The target was a DUF4258 domain-containing protein from Spiroplasma, possibly a single domain of it: MSFYYKHKYGFSTHAIHRIKQRLNLKEEDEFKLKDIIIDMIDNSSYSFQTSKTIYIKSRKNDIYFVVDIITNTIITATKISPHKQLELLEKDV

The starting antibody Fv, numbered sequentially along each chain, was: VH: EVQLQQSGAELVKPGASVKLSCTASGFTSILGVFHWVKQRPEQGLEWIGRINTMRGSIKYDPKFQGKATITADTSSNTAYLQLSSLTSEDTAVYYCARDNGMQYWGQGTTLTVSS VL: DIVLTQSQKFMSTSVGDRVSVTCKASQNVGNELAWYQQKPGQSPKALIYSASNRYSGVPDRFTGSGSGTDFTLTISNVQSEDLAEYFCQQLYSFPYTFGGGTKLEIK

Folding the sequences together gives this model.
């Protein structure tokens, strides 16, 4: 891994469990699971953002990682259809 | 308005180095994935690499290892592409693009390597 | 490296026609494929992400389809402003390679 000062992602309460469940991840070790999730985020092919949240595409259907931009906190992974994406962007002030 | 503004055209001699820049403005987030792409008229588009400024991670196409160095300055929202030991094969237009996907593109910087 | 093959380098069509640009990957890339349009003298413009989703502002006459190894960009009701070169790109694994391009000419 190349080095600059690394900006760390945090995980909100229960985020790892929710992501594991929704992405059907088989890893049981919490530290390895965090690394898997962060690697998916780093290698994602698409994201979109509102003023407060960045949505980072997973490779499972329309499931996106939901990340608080200010704190870099991974909150959950949830389904966001292309239609829902437009709604989120339109309502962002 | 989202904008990626690239530095101006460069005319350089073989063997020299050059550092190209790409400054982002109008983005409403701190997500800072910058990609660099090379285009020669007959060769199409070649992905050089990317820097994720949020994580400090850098990935290169192995073909550009040793030729290209990607850096960034997060305080100025600027990414850089340094090309070393220039040859005529480095004559190209260089684009930057953002974000995890490559949805926003700069205007391109023409680099000419000529003796 | 994953090789993307756009088998037709040049295509010629007329306004109002329907044209399809193909892209074949050397290995399965799921839906991690993007399409770009580059008009003469301009930088590339993103059209399609995730094989079939249009970016905001892209006309609905541009349709992406396919998954795995075989992908298609279809332009229905071709317009004169669609004169461009079209590239596919895989974002499945580094390096994020591009197809060789397909130049669309309008008669």
């Amino acid at each position: 891994m190349s080095f600059y000062y690394k900006h760390k992602y945090g995980f909100s309460t229960h985020a790892i469990h929710r992501i594991k469940q929704r992405l059907n991840l088989k890893e049981e070790d919490e530290f390895k699971l965090k690394d898997i999730i962060i690697d998916m985020i780093d290698n994602s092919s698409y994201s979109f953002q509102t003023s407060k949240t960045i949505y980072i595409k997973s490779r499972k259907n329309d499931i996106y990682f939901v990340v608080d931009i200010i704190t870099n906190t991974i909150i959950t992974a949830t389904k966001i259809s292309p239609h829902k994406q437009l709604e989120l962007l339109e309502k962002d002030v | 308005e989202v904008q990626l503004q690239q530095s101006g055209a460069e005319l350089v001699k073989p063997g020299a180095s050059v550092k190209l820049s790409c400054t982002a403005s109008g983005f409403t987030s701190i997500l800072g994935v910058f990609h660099w792409v090379k285009q020669r008229p007959e060769q199409g588009l070649e992905w050089i690499g990317r820097i994720n400024t949020m994580r400090g991670s850098i990935k290169y196409d192995p073909k550009f290892q040793g030729k290209a160095t990607i850096t960034a300055d997060t305080s100025s929202n600027t990414a850089y592409l340094q090309l070393s030991s220039l040859t005529s094969e480095d004559t190209a237009v260089y684009y930057c693009a953002r974000d995890n996907g490559m949805q926003y593109w700069g205007q391109g910087t023409t680099l000419t390597v000529s003796s | 490296d994953i090789v993307l093959t756009q088998s037709q380098k040049f295509m010629s069509t007329s306004v109002g026609d329907r044209v399809s640009v193909t892209c074949k990957a050397s290995q399965n890339v799921g839906n991690e494929l993007a399409w770009y349009q580059q008009k003469p003298g301009q930088s590339p413009k993103a059209l399609i992400y995730s094989a079939s989703n249009r970016y905001s502002g892209v006309p609905d006459r541009f349709t992406g389809s396919g998954s795995g190894t075989d992908f298609t960009l279809t332009i229905s009701n071709v317009q004169s402003e669609d004169l461009a070169e079209y590239f596919c790109q895989q974002l499945y694994s580094f390096p994020y390679t591009f197809g060789g391009g397909t130049k669309l000419e309008i008669k």

All structures and binding effects here were predicted rather than measured, and experiments might show something different.

The first step was VL E32W. In CDR-L1, Glu32 had hydrogen-bonded to target Ser45 and formed salt bridges with target Lys57 and Arg59. With this mutation in place, the binder was predicted to bind more loosely. Tryptophan lay against the same residues and their neighbours, and the pose shifted. Added bulk apparently could not replace a negative charge beside this basic patch.

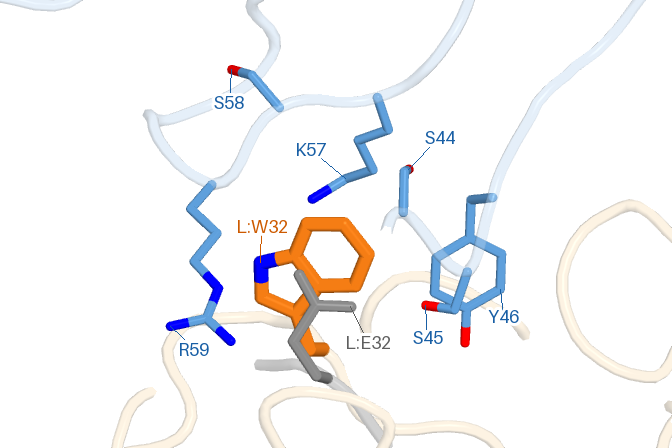
VL E32W is shown with the old side chain gray, the new one orange, and target residues, including Ser45, Lys57 and Arg59, blue. These views use one predicted model apiece and draw its polar contacts as dashes; the text counts only contacts that most of the models share.

The second step combined VH G101I, VL E32W and VL Y92Q. Besides the Glu32 salt bridges, this involved a backbone hydrogen bond from VH Gly101 to target Ser45, and the packing and backbone bond of VL Tyr92 with target Arg59. Predicted binding suffered badly. No reliable pose emerged, so the damage could not be traced to particular contacts.

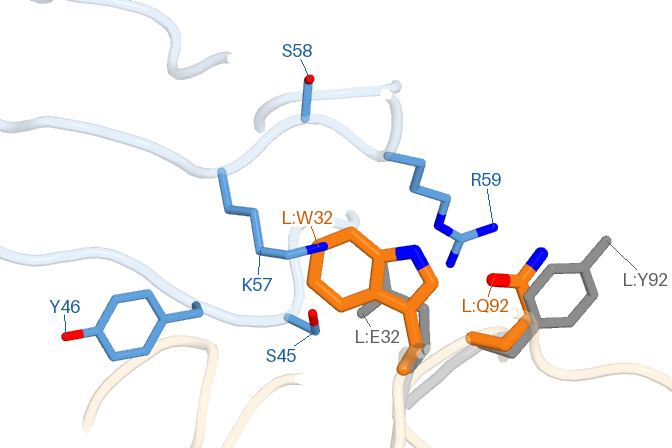
VL E32W and Y92Q are laid onto the earlier pose, near target Ser45, Lys57 and Arg59.

The third step made VH M54N, VH G56L and VL E32D. In CDR-H2, Met54 had only grazed target Asn72 and Gly56 had no steady partner, while VL Glu32 held the basic patch. Against the current lead, still the starting design, modelled binding was judged worse. VH Leu56 reached target Tyr4, and VL Asp32 kept target Ser45 and Lys57 but lost Arg59. The shorter acid may have lacked reach, although it was not tested alone.

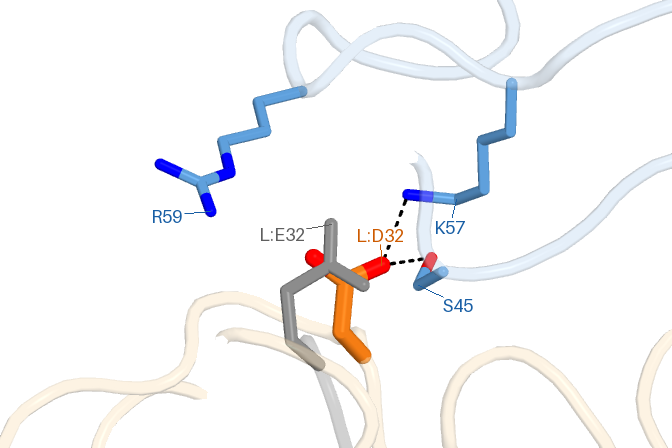
VL E32D is shown with target Ser45, Lys57 and Arg59.

The fourth step brought VH I58P, VL E32R and VL S50Y. VH Ile58 had made no lasting contact, whereas VL Ser50 rested against target Lys57, a partner of VL Glu32. Once these were introduced, the binder was expected to bind far more loosely. It could not be placed with confidence. Repulsion between the new arginine and the basic patch was plausible, but the proline or the bulky tyrosine could also have contributed.

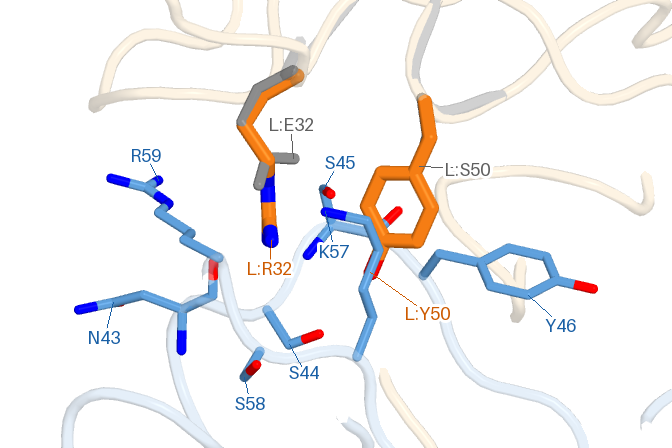
VL E32R and S50Y are overlaid on the earlier pose, beside target Tyr46, Lys57 and Arg59.

The fifth step tried VH S29G, VH G56P and VL Y49L. VH Ser29 had brushed target Gln49, VH Gly56 was unengaged, and the VL framework residue Tyr49 packed against target Tyr46 and hydrogen-bonded to target Gln85. Computed binding suffered greatly. There was no dependable pose to explain why, though a lost aromatic contact or altered loop flexibility might have mattered.

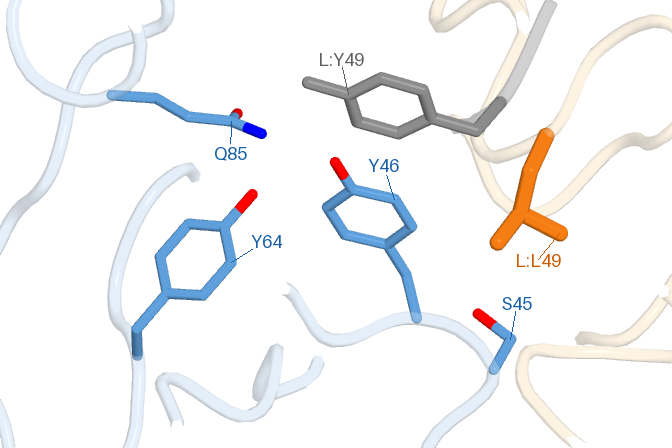
VL Y49L is shown with target Tyr46, Tyr64 and Gln85.

The sixth step paired VH R55L with VL Y55F. VH Arg55 had lain against target Ile38 and formed a salt bridge with target Asp42, and VL Tyr55 had touched target Tyr46. Compared with the current lead, predicted binding was better, and both mutations were carried forward. VH Leu55 packed against target His7 and Tyr9 as well as Ile38 and Asp42, while VL Phe55 kept its ring contact. Nonpolar packing may have been worth more than the salt bridge, but neither mutation was isolated.

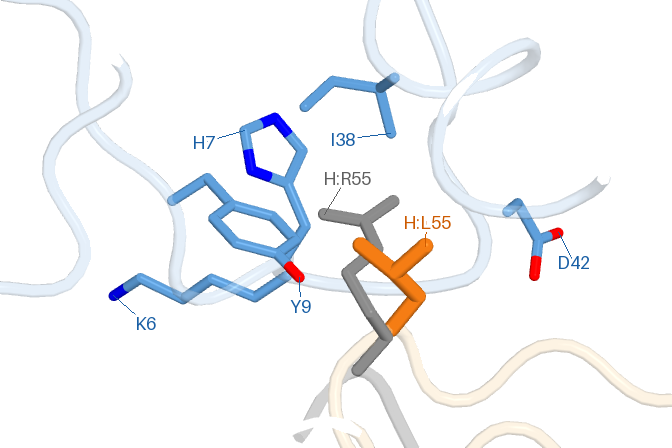
VH R55L is shown among target His7, Tyr9, Ile38 and Asp42.

The seventh step introduced VH L31E, VL Y49P and VL Y96T. In the current lead, VH Leu31 touched target Ile54 and Ile56, VL Tyr49 touched target Tyr46, and VL Tyr96 hydrogen-bonded to the backbone of target Asn43. With these mutations, the binder was predicted to hold the target much more loosely. The pose moved, VH Glu31 traded the isoleucines for a backbone bond to target Gln49, and both new VL residues made only glancing contact. Putting a charge at a hydrophobic patch and removing the tyrosines probably shared the blame.

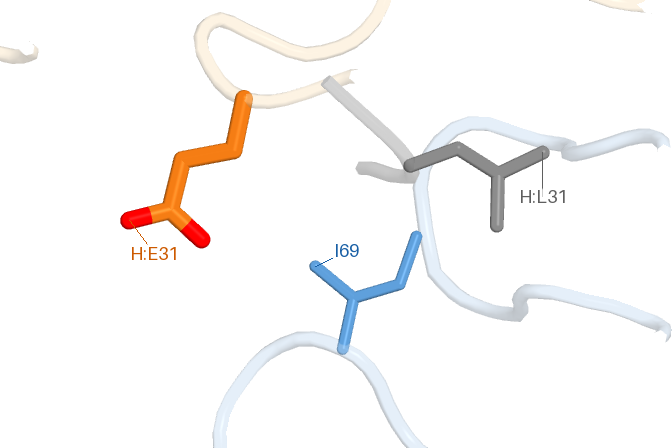
VH L31E is shown near target Ile69, with the old binder laid onto the new pose.

The eighth step was VH L31I alone, at the CDR-H1 position facing target Ile54 and Ile56. Modelled binding improved, and the variant became the current lead. In a shifted pose, VH Ile31 met target His7, Ile54 and Asn72. VH Thr28 gained target Ser51 and VH Ser29 gained target Ile69, although VH Ile30 lost packing. Branching closer to the backbone seemed to reseat the loop while keeping the position hydrophobic.

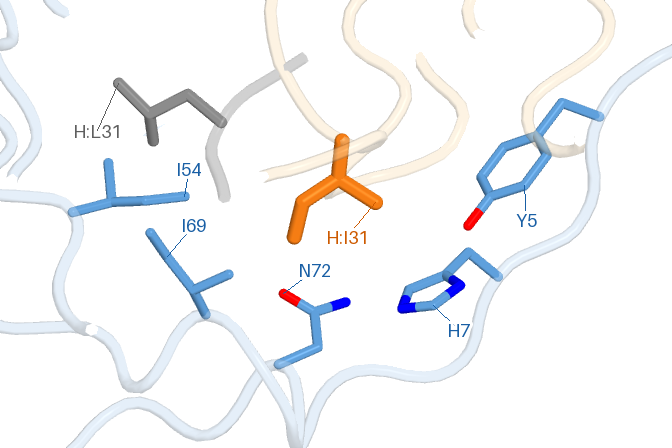
VH L31I is shown with target His7, Ile54 and Asn72, the old binder overlaid on the new pose.

The ninth step joined VH N100F to the reversion VL F55Y. Asn100, in CDR-H3, had lain along target Ser44 to Ser47, hydrogen-bonding at both ends, and VL Phe55 had touched target Tyr46. Computed binding was judged about equivalent, so the current lead stayed. VH Phe100 reached target Ile41 and Ile56, and VL Tyr55 kept its partner. The new packing may have been offset by the lost hydrogen bonds or by the reversion.

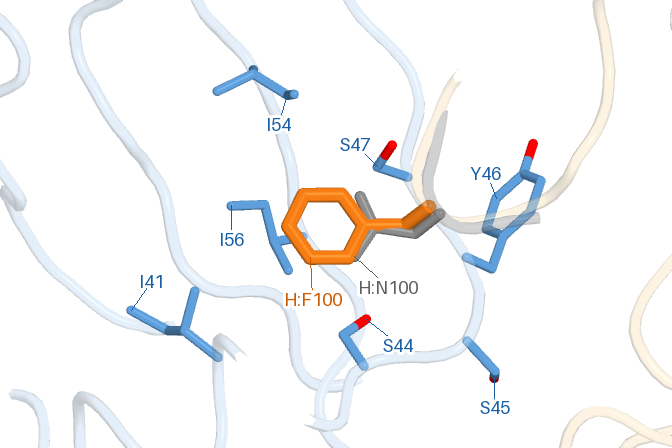
VH N100F is shown with target Ile41, Tyr46, Ser47 and Ile56.

The tenth step combined VH F27M, VH N100F and VL L91T. VH Phe27 had skimmed target Gln49, VH Asn100 lay as before, and VL Leu91 packed against target Ser45 with a backbone bond to target Arg59. Once these were made, the binder was predicted to bind more tightly, and all three were kept. VH Phe100 contacted target Ile41, Ile54 and Ile56, and its backbone bonded to target Ser47. VL Thr91 added a hydrogen bond to target Ser45, while VH Met27 stayed peripheral. A ring among isoleucines and a hydroxyl beside a serine both made chemical sense, but the credit could not be divided.

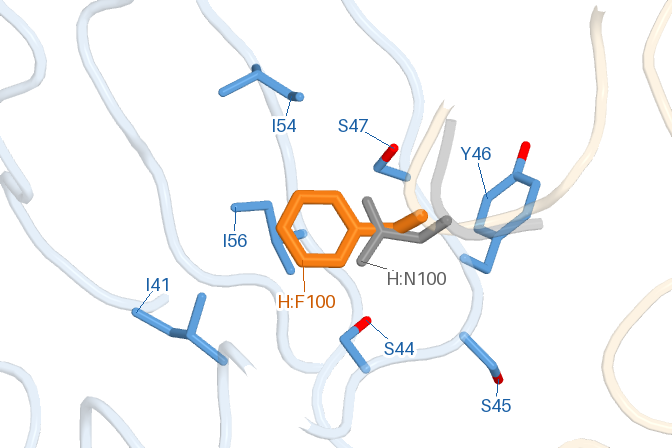
VH N100F is shown with target Ile41, Ser47, Ile54 and Ile56.

The eleventh step made VH G56M, D99L and F100V. Gly56 had lightly touched target Tyr5, Asp99 had grazed target Ser47, Gln49 and Ile54, and Phe100 sat among the isoleucines. Predicted binding suffered. VH Met56 found target Tyr4 and His7 and VH Leu99 remained marginal, but VH Val100 no longer packed against the isoleucines. Valine was probably too short, though the other mutations may also have mattered.

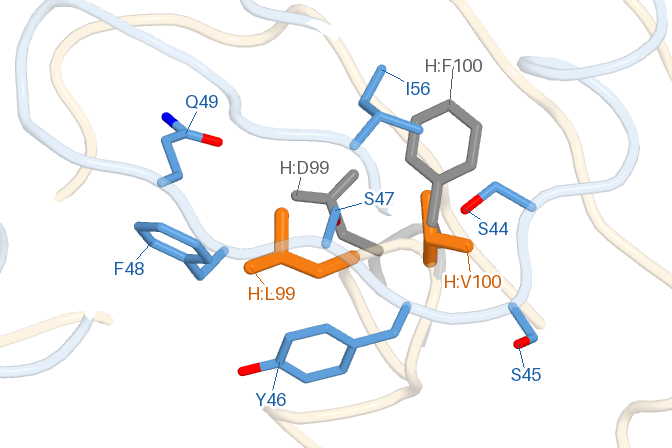
VH F100V and D99L are shown beside target Ser44 to Gln49 and Ile56.

The twelfth step paired VH I30T and R50G. Ile30 had only brushed target Ile69, but Arg50 had both a salt bridge and a hydrogen bond with target Asp42. Modelled binding was judged about equal to that of the current lead, which was retained. Neither new residue held a steady contact. The salt bridge therefore seemed dispensable, perhaps because pairing charges scarcely repaid the cost of removing their water.

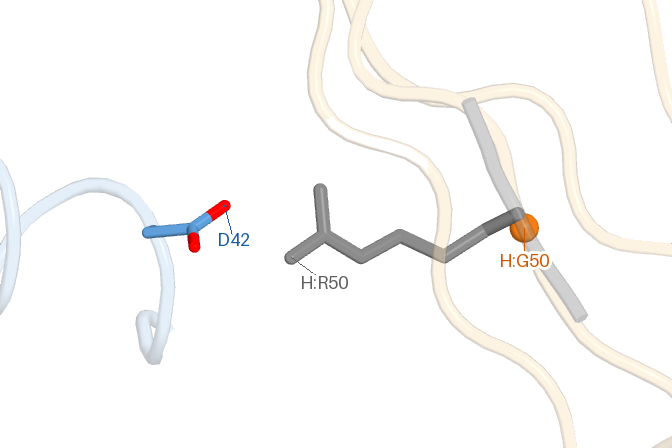
VH R50G is shown with target Asp42.

The thirteenth step tried VH R50H, VH G101L and VL F94N. VH Arg50 had paired with target Asp42, VH Gly101 had bonded backbone to backbone with target Ser45, and VL Phe94 had skimmed target Asp42 and Asn43. So altered, the binder was expected to bind far more loosely. VH Leu101 touched that serine without the hydrogen bond, and the other new residues made little or no contact. Since losing VH Arg50 had been tolerated, suspicion fell mainly on replacing the glycine, whose small size probably let the backbones meet.

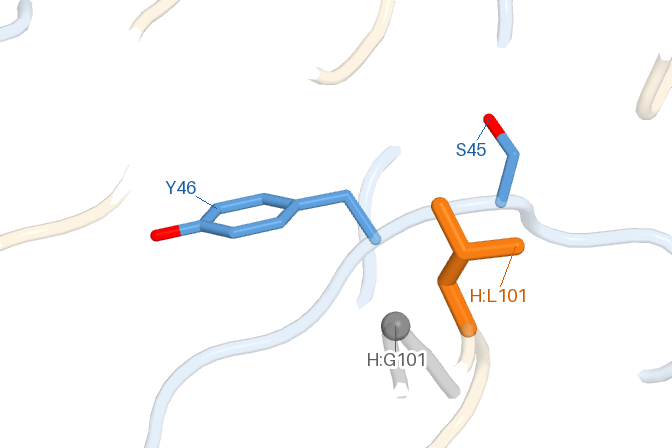
VH G101L is shown with target Ser45 and Tyr46.

The fourteenth step made VH D99K and F100L, replacing the aspartate at the interface edge and the ring among the target isoleucines. Computed binding suffered severely. VH Lys99 made only faint contact, and VH Leu100 kept target Ile56 but lost Ile41, Ile54 and the bond to Ser47. Leucine seemed a poor substitute for the ring, and the charge reversal may have disturbed CDR-H3 as well.

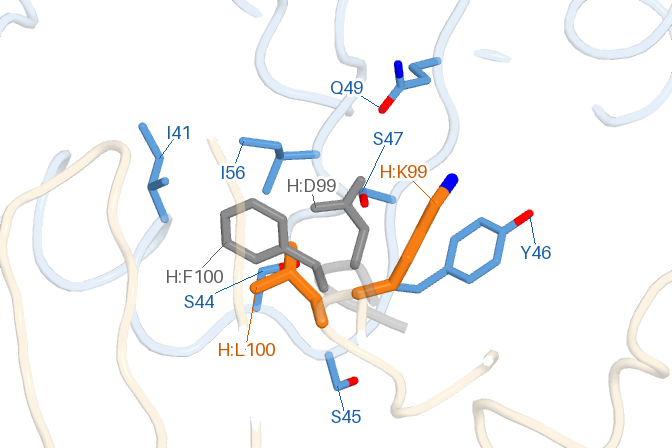
VH F100L and D99K are shown with target Ile41, Ser47, Gln49 and Ile56.

The fifteenth step brought VH N52Y, VL Y49F and VL F94H. VH Asn52 had hydrogen-bonded to target Asp42, VL Tyr49 had engaged target Tyr46 and Gln85, and VL Phe94 had grazed target Asp42 and Asn43. Against the current lead, predicted binding was judged worse. VH Tyr52 bonded to target Tyr9 and packed against target Ile41, but the pose shifted and VH Met54 lost that isoleucine. VL Phe49 lacked the hydroxyl for target Gln85, and VL His94 stayed marginal. Crowding in CDR-H2 or the lost bonds may have outweighed the gains.

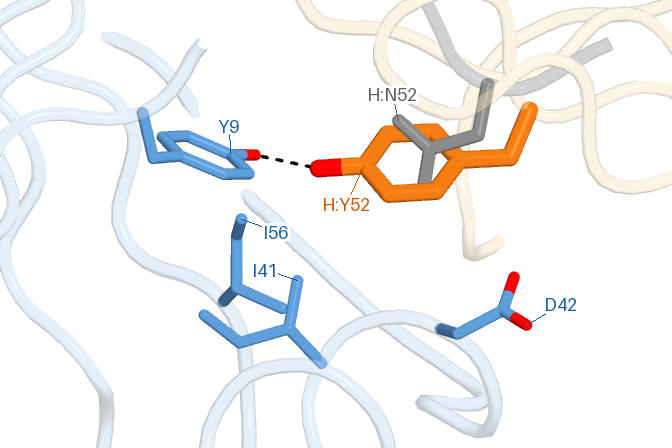
VH N52Y is shown with target Tyr9, Ile41, Asp42 and Ile56.

The best design came from the tenth step and was predicted to bind far better than the start. It carried VH F27M, L31I, R55L and N100F with VL Y55F and L91T: VH: EVQLQQSGAELVKPGASVKLSCTASGMTSIIGVFHWVKQRPEQGLEWIGRINTMLGSIKYDPKFQGKATITADTSSNTAYLQLSSLTSEDTAVYYCARDFGMQYWGQGTTLTVSS VL: DIVLTQSQKFMSTSVGDRVSVTCKASQNVGNELAWYQQKPGQSPKALIYSASNRFSGVPDRFTGSGSGTDFTLTISNVQSEDLAEYFCQQTYSFPYTFGGGTKLEIK

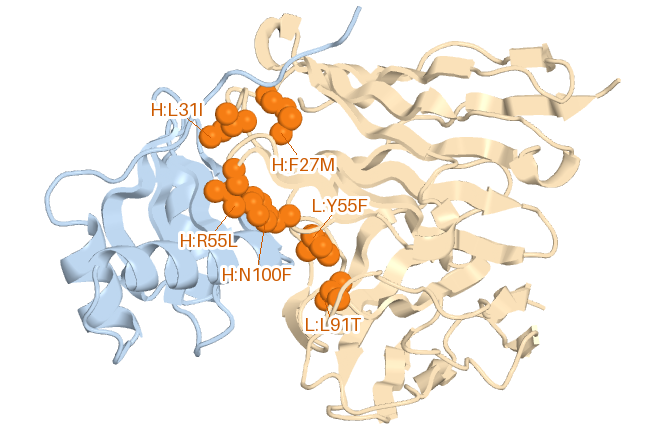
The final complex is shown with the target pale blue, the binder pale orange and the mutated side chains as orange spheres.

Overall, the predictions favored hydrophobic VH side chains against the target's nonpolar surface: Ile31 by target Ile69, Met54 and Leu55 around target Ile41, and aromatic Phe100 reaching target Ile54 and Ile56. Of these, only Ile31 was tested alone. The polar surface was best served by VH Gly101 and VL Thr91 at target Ser45 and by the long acid VL Glu32 at target Arg59, while the rings of VL Tyr49 and Phe55 covered target Tyr46. Salt bridges to target Asp42 appeared optional. Mostly on the evidence of combined mutations, the predictions argued against replacing VL Glu32 or Tyr49, placing a charge at VH 31, adding bulk at VH 52 or 101, and trading the ring at VH 100 for a smaller aliphatic side chain.